User: How does a small helical binder grip a surface crowded with arginines and polar side chains, with little exposed hydrocarbon? The target is a bacterial DUF3606 domain-containing protein.

Target sequence: MAELNTDKRDKLPDKAFAEPDKRAYPIEDKTHARNAKARASQAVKAGRMSKAEEQRIDRKADAVLKKG

Starting minibinder: SREREAAELRRDVEESANAVIAANGITDPKNIAKLRRAVEAMKDVGVRALEKNPKLKDALPDLLADRFLAVVEKLNQ

The two are predicted to dock like this:
């Protein structure tokens, strides 16, 4: 089982995250953007994330999904 | 506390996995079983990583979600 590290994540610019100030919820490609939306939706359902925070994540992720 | 943080991480991993499974429409029992085993392994990896480096607390949900996404993508091969 491979050990976790932050090497790839540390090389990403802030804009590759749906929450750039926290460097959270990577959206570096369409697959990550879809995953970020699914994770945020579940966090709202679980009471761990506000709807407003989800909407901000969704806007950034949707911008990635619109790029060809 | 570290114990509370580990419990929160395990819950995050479980919830994230459930969300990805649902979003990808995965219903085949064989695939569900494979993904459930991966989820349990990822919880263990994440807790050990948190113990070794507590500064990873905020990054670990993203790192583990990435690992799980790779497992899900292999189901399409």
């Amino acid at each position: 089982m491979a050990e976790l590290n932050t090497d790839k994540r540390d090389k990403l610019p802030d804009k590759a995250f749906a929450e750039p100030d926290k460097r959270a919820y990577p959206i570096e490609d369409k697959t990550h953007a879809r995953n970020a939306k699914a994770r945020a939706s579940q966090a709202v359902k679980a009471g761990r994330m506000s709807k407003a925070e989800e909407q901000r994540i969704d806007r950034k992720a949707d911008a990635v999904l619109k790029k060809g | 506390s570290r114990e509370r943080e580990a419990a929160e991480l395990r819950r995050d991993v479980e919830e994230s996995a459930n969300a990805v499974i649902a979003a990808n429409g995965i219903t085949d029992p064989k695939n569900i079983a494979k993904l459930r085993r991966a989820v349990e392994a990822m919880k263990d990896v994440g807790v050990r990583a948190l113990e070794k480096n507590p500064k990873l607390k905020d990054a670990l949900p993203d790192l583990l979600a990435d690992r799980f996404l790779a497992v899900v993508e292999k189901l399409n091969q």

Advisor: It has to offer partners for charged groups that otherwise sit comfortably in water, and cover what nonpolar surface there is. All structures and binding changes here are computed by a model, with nothing measured at the bench.

User: The first round mutates the binder with leucine in place of Glu15 and methionine in place of Asp62. What happens?

Advisor: The modelled interaction gets much weaker, with no reliable pose. In the starting design, Glu15 pairs with the target's Arg48, and Asp62 with its Arg9 and Arg39. Nonpolar replacements cannot form those salt bridges, which probably explains the loss.

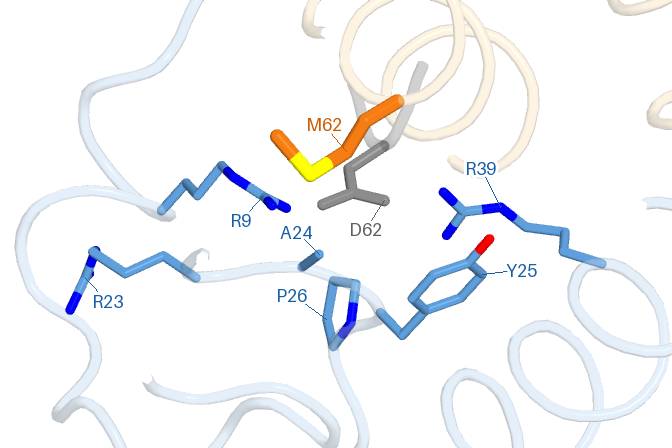
Methionine (orange, new) in place of Asp62 (gray, old), with target residues in blue, including Arg9, Tyr25 and Arg39. The close-ups each come from a single predicted structure, whose polar contacts are dashed; the text follows the consensus of the predictions, so the two can differ.

User: And methionine in place of Asp62 with tyrosine in place of Arg67?

Advisor: Predicted binding is far worse, again without a dependable pose. Besides its salt bridges, Asp62 hydrogen-bonds to the target's Tyr25 backbone, as Arg67 does to its Ala2 backbone. Either loss could matter.

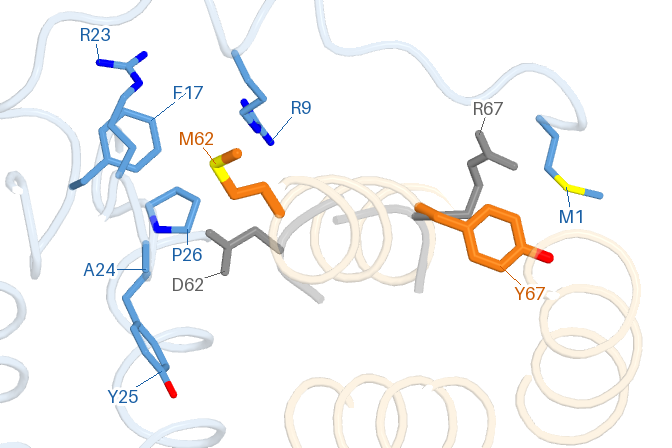
Methionine in place of Asp62 and tyrosine in place of Arg67, with target Met1, Arg9 and Tyr25.

User: What about glutamate in place of Leu63, alone?

Advisor: The model finds it less likely to bind. Leu63 brushes the target's Leu4, Asn5, Thr6 and Arg9. Glutamate only grazes Asn5 and Arg9, forming no salt bridge, so it seems to surrender nonpolar contact for nothing.

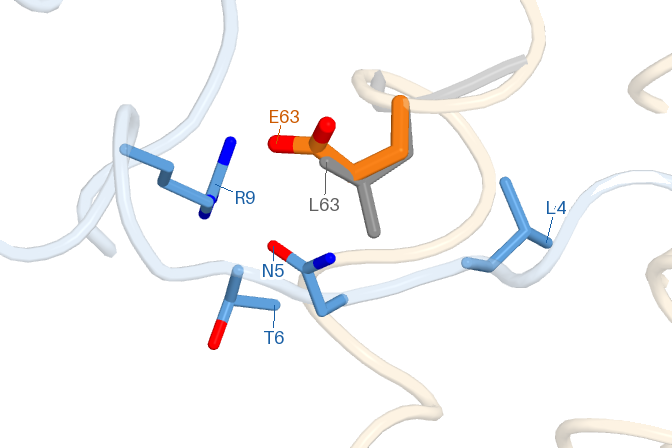
Glutamate in place of Leu63, with target Leu4, Asn5, Thr6 and Arg9.

User: Aspartate in place of Arg11, and tyrosine in place of Asp62?

Advisor: The modelled interaction weakens sharply, and placement becomes uncertain. Arg11 lies against the target's Arg48, so an acid there looks attractive, but any benefit may be swamped by losing Asp62's charge pairs.

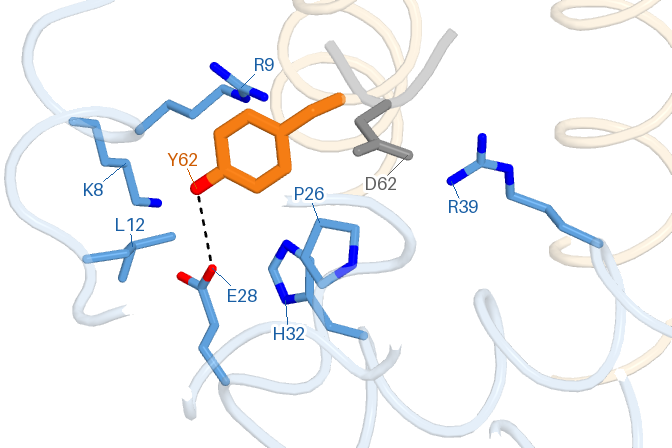
Tyrosine in place of Asp62, with target Arg9, Pro26 and Arg39.

User: Alanine in place of Val39?

Advisor: This is predicted to bind better, and becomes the working design. Neither side chain steadily touches the target, so contacts offer no explanation. The mutation may adjust how the binder's helices sit together.

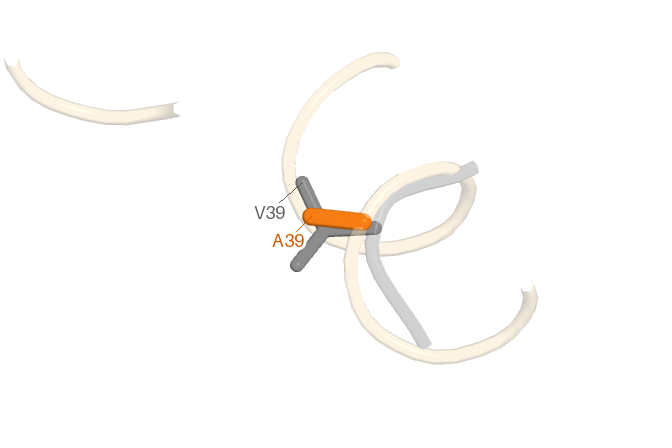
Alanine in place of Val39, with no target residue near enough to draw.

User: From there, asparagine in place of Leu63 and isoleucine in place of Leu64?

Advisor: By the model, binding is much less likely. Asn63 trades packing against the target's Asn5 for a hydrogen bond to its backbone, while Ile64 mostly withdraws from its Leu4. The new bond apparently cannot repay the lost packing.

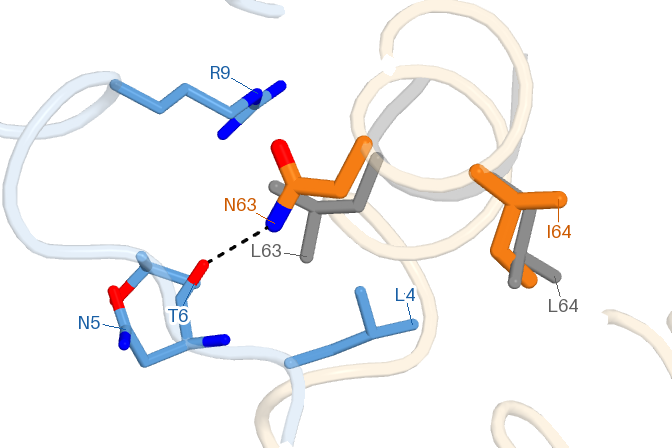
Asparagine in place of Leu63 and isoleucine in place of Leu64, with target Leu4 and Asn5.

User: Valine in place of Lys52, with phenylalanine in place of both Leu63 and Leu69?

Advisor: The design is predicted to bind far worse, with no trustworthy pose. Valine cannot keep Lys52's salt bridge to the target's Glu3, and rigid rings may fit poorly where the leucines meet its Asn5 and Thr31.

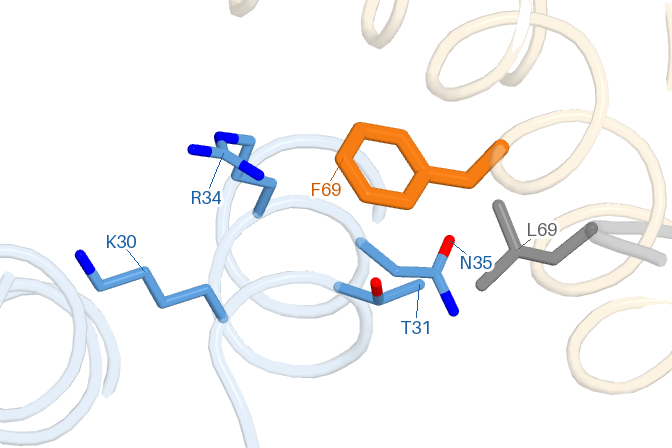
Phenylalanine in place of Leu69, with target Thr31, Arg34 and Asn35.

User: Just aspartate in place of Glu15?

Advisor: Predicted binding is about the same, and the working design stands. The shorter acid still pairs with the target's Arg48 and rests against its Gln42, so either length appears to serve.

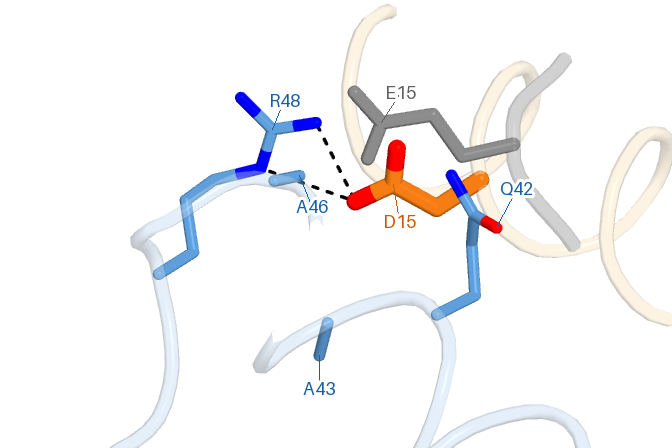
Aspartate in place of Glu15, with target Gln42 and Arg48.

User: Suppose aspartate in place of Glu15 comes with valine in place of Leu9 and arginine in place of Lys74.

Advisor: The modelled interaction gets stronger, and all three carry forward. Asp15 keeps its salt bridge, while Val9 and Arg74 make no steady target contact. The binder's Met42 now reaches the target's Leu4, and its Leu63 the target's Thr6, suggesting a subtle repositioning that no single mutation can claim.

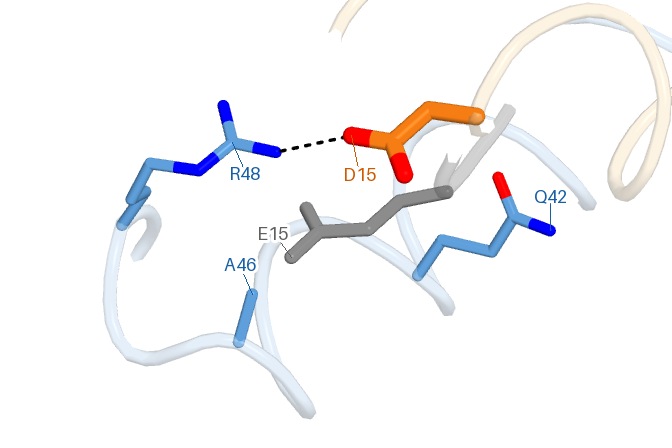
Aspartate in place of Glu15, with target Gln42, Ala46 and Arg48.

User: Asparagine in place of Val20, and aspartate in place of Ala59?

Advisor: Binding is predicted to worsen. Asp59 adds a salt bridge to the target's Arg9, and Asn20, like valine, only skims its Asn35. However, the binder's Met42 and Ala49 leave the target's Leu4, which may outweigh the added pair.

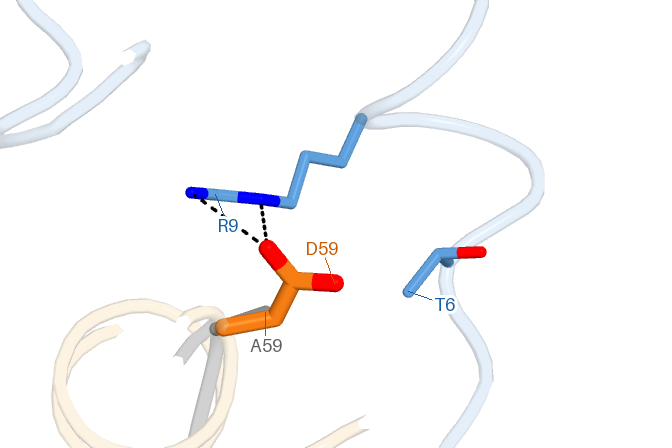
Aspartate in place of Ala59, with target Thr6 and Arg9.

User: Glutamate in place of Pro61, methionine in place of Ala65 and lysine in place of Arg67?

Advisor: That gives a weaker modelled interaction. Glu61 gains a salt bridge to the target's Arg39, which Met65 touches as alanine does. Lys67 lacks arginine's hydrogen bonds to the target's Ala2 and Glu3 backbone, one possible cost.

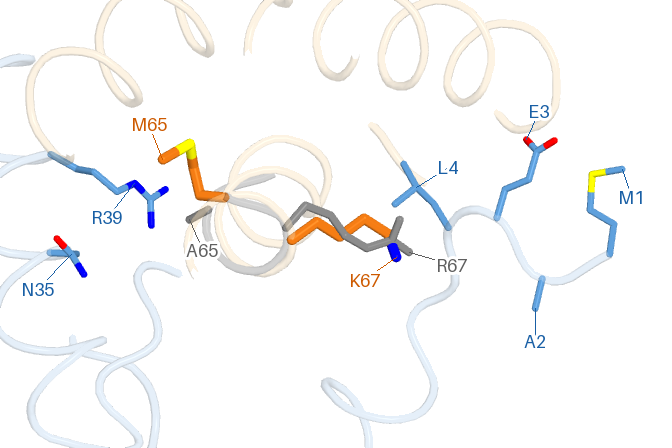
Lysine in place of Arg67 and methionine in place of Ala65, with target Ala2, Glu3, Leu4 and Arg39.

User: Histidine in place of Ala19, valine in place of Ala49 and tyrosine in place of Leu69?

Advisor: This variant is much less likely to bind, by the model. On the target, His19 gains a hydrogen bond to Gln42 but leaves Ala38, Val49 stays on Leu4, and Tyr69 loses His32. All three are larger, so crowding is plausible.

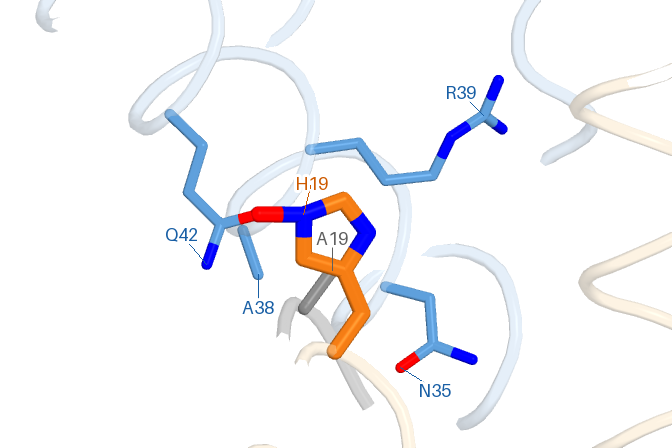
Histidine in place of Ala19, with target Ala38, Arg39 and Gln42.

User: Leucine in place of Val20, and glutamate in place of Asp62?

Advisor: Predicted binding falls steeply. Leu20 settles against the target's Asn35 and Arg39. Glu62 keeps the bonds to its Arg39 and Tyr25 but loses Arg9, and packing around its Leu4 thins. Length may matter alongside charge at position 62, though Leu20 could share responsibility.

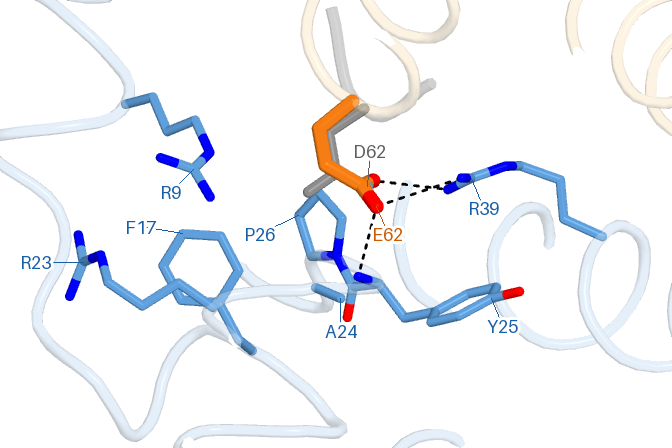
Glutamate in place of Asp62, with target Arg9, Tyr25 and Arg39.

User: Arginine in place of Ala19, and leucine in place of Asp66?

Advisor: The modelled interaction is far weaker, with no clear pose. Ala19 sits against the target's Ala38 and Arg39, where arginine would bring bulk and like charge. Leucine also cannot reproduce Asp66's hydrogen bond to the target's His32.

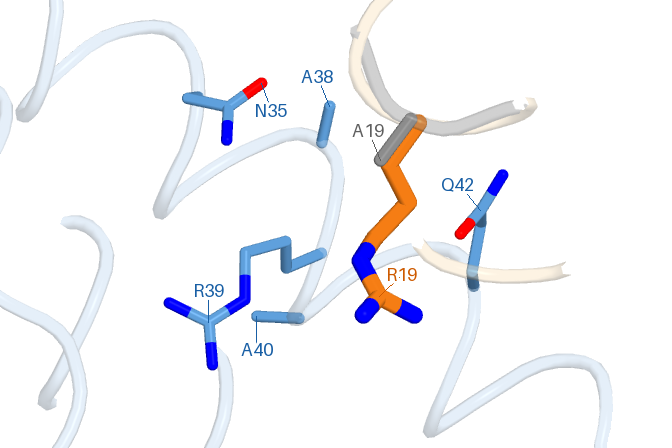
Arginine in place of Ala19, overlaid on the earlier design's pose, with target Ala38, Arg39 and Gln42.

User: Arginine in place of Leu60, and serine in place of Asp62?

Advisor: Binding becomes far less likely in the model, which finds no convincing placement. Leu60 only brushes the target's Leu4. The likelier cost is that serine, although polar, has no charge for the target's arginines.

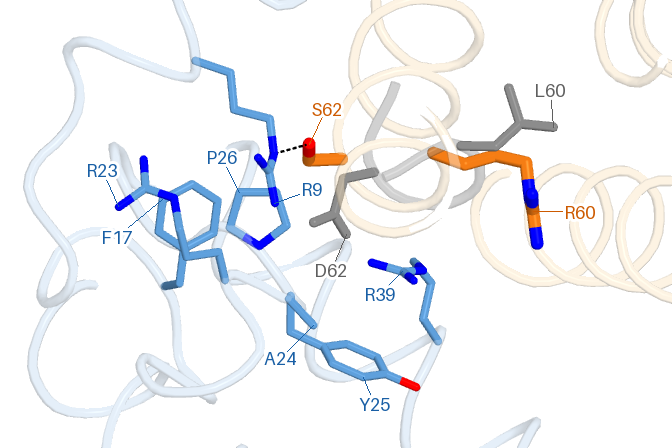
Serine in place of Asp62 and arginine in place of Leu60, with target Arg9, Tyr25 and Arg39.

User: Aspartate in place of Pro61, glycine in place of Asp62 and tyrosine in place of Arg67?

Advisor: It is predicted to bind much worse. Asp61 takes over the bonds to the target's Tyr25 and Arg39, but not Arg9, and Tyr67 loses arginine's backbone hydrogen bonds. Moving the acid seems an incomplete substitute, and glycine may loosen the helix.

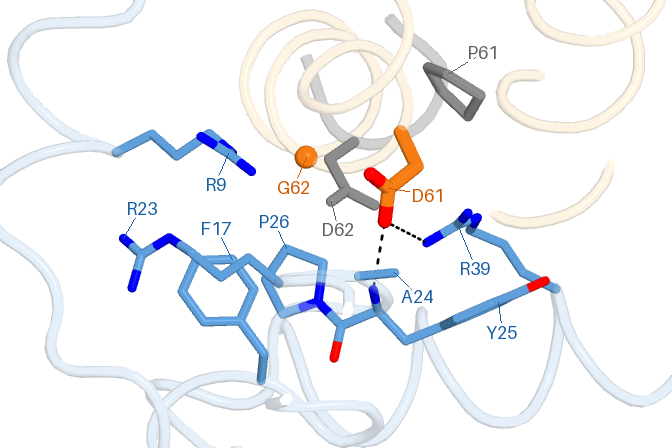
Glycine in place of Asp62 and aspartate in place of Pro61, with target Arg9, Tyr25 and Arg39.

User: Alanine in place of Arg11, by itself?

Advisor: The modelled interaction gets weaker. Alanine removes the like charge beside the target's Arg48 and still touches it, but distant packing on the target's Leu4 and Arg9 shifts. Arginine's long side chain perhaps helps seat the binder.

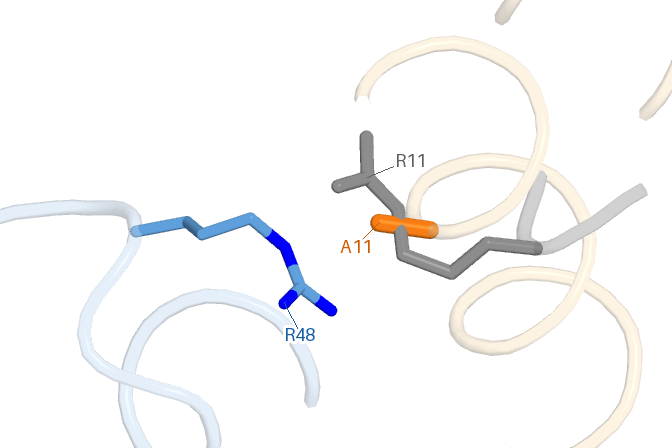
Alanine in place of Arg11, with target Arg48.

User: Isoleucine in place of Val45, histidine in place of Arg67 and valine in place of Leu69?

Advisor: Predicted binding is essentially unchanged, so none is kept. Ile45 still covers the target's Leu4, and Val69 its Thr31, His32 and Asn35. His67 loses the backbone hydrogen bonds, perhaps offset by a new salt bridge from the binder's Asp66 to the target's Lys8.

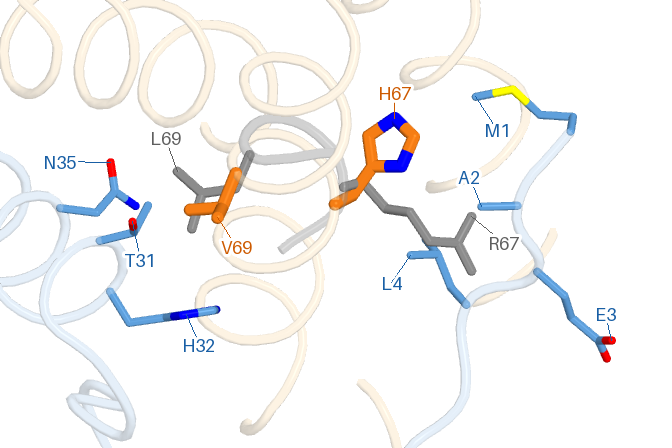
Valine in place of Leu69 and histidine in place of Arg67, with target Ala2, Thr31, His32 and Asn35.

User: Glutamate in place of Asn24, and valine in place of Ala59?

Advisor: The model predicts better binding, and both join the working design. Asn24 has no steady partner, whereas Glu24 pairs with the target's Arg34. Val59 keeps packing against its Arg9, and the binder's Asp66 pairs with its Lys8. The added charge pairs plausibly help, though neither mutation is isolated.

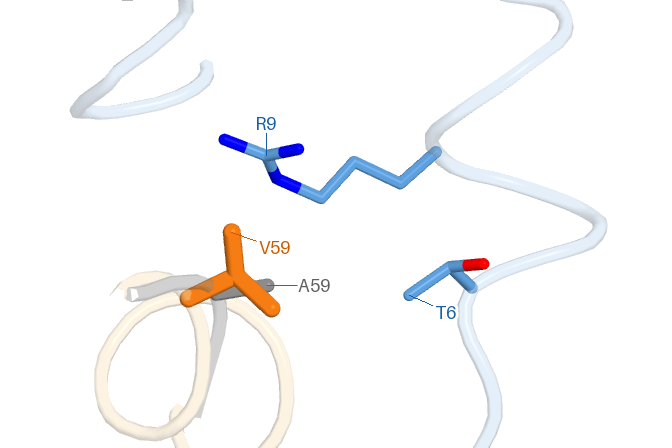
Valine in place of Ala59, with target Thr6 and Arg9.

User: Which design is best overall?

Advisor: That one, combining Val9, Asp15, Glu24, Ala39, Val59 and Arg74. Its interface is confidently modelled, and it is predicted to bind far better than the start.

Final sequence: SREREAAEVRRDVEDSANAVIAAEGITDPKNIAKLRRAAEAMKDVGVRALEKNPKLKDVLPDLLADRFLAVVERLNQ

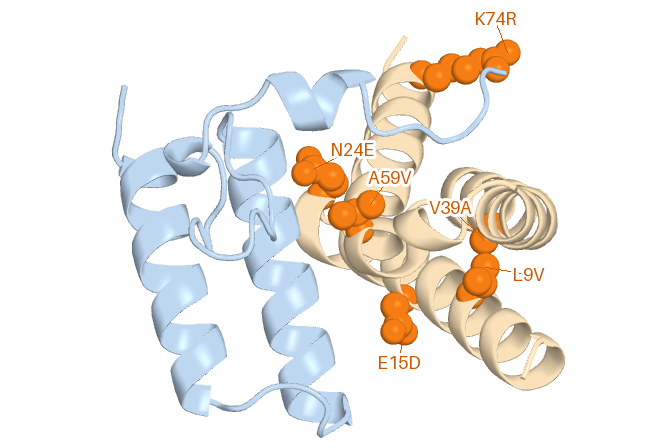
The final complex, with the target pale blue, the binder pale orange and mutated side chains as orange spheres.

User: So what does this target want from a binder?

Advisor: The predictions favor well-placed acids. The binder's Asp62 links the target's Arg9, Arg39 and Tyr25 backbone, and every variant replacing it fares far worse, although always with other mutations present. Asp66 serves the target's Lys8 and His32, and Glu24 its Arg34. Position 15 accepts either acid near the target's Gln42 and Arg48, while Lys52 answers its Glu3.

They also favor modest aliphatic side chains: Val45, Ala49 and Leu63 around the target's Leu4, Val59 against its Arg9, and leucine or valine at 69 against its Thr31, His32 and Asn35. Arg11 is worth keeping despite its charge, while Arg67 appears more negotiable.

The models argue against polar residues at binder position 63 and, less certainly, bulk at 19 or rings at 69. An added salt bridge is no guarantee of better predicted binding when packing or hydrogen bonds are lost elsewhere.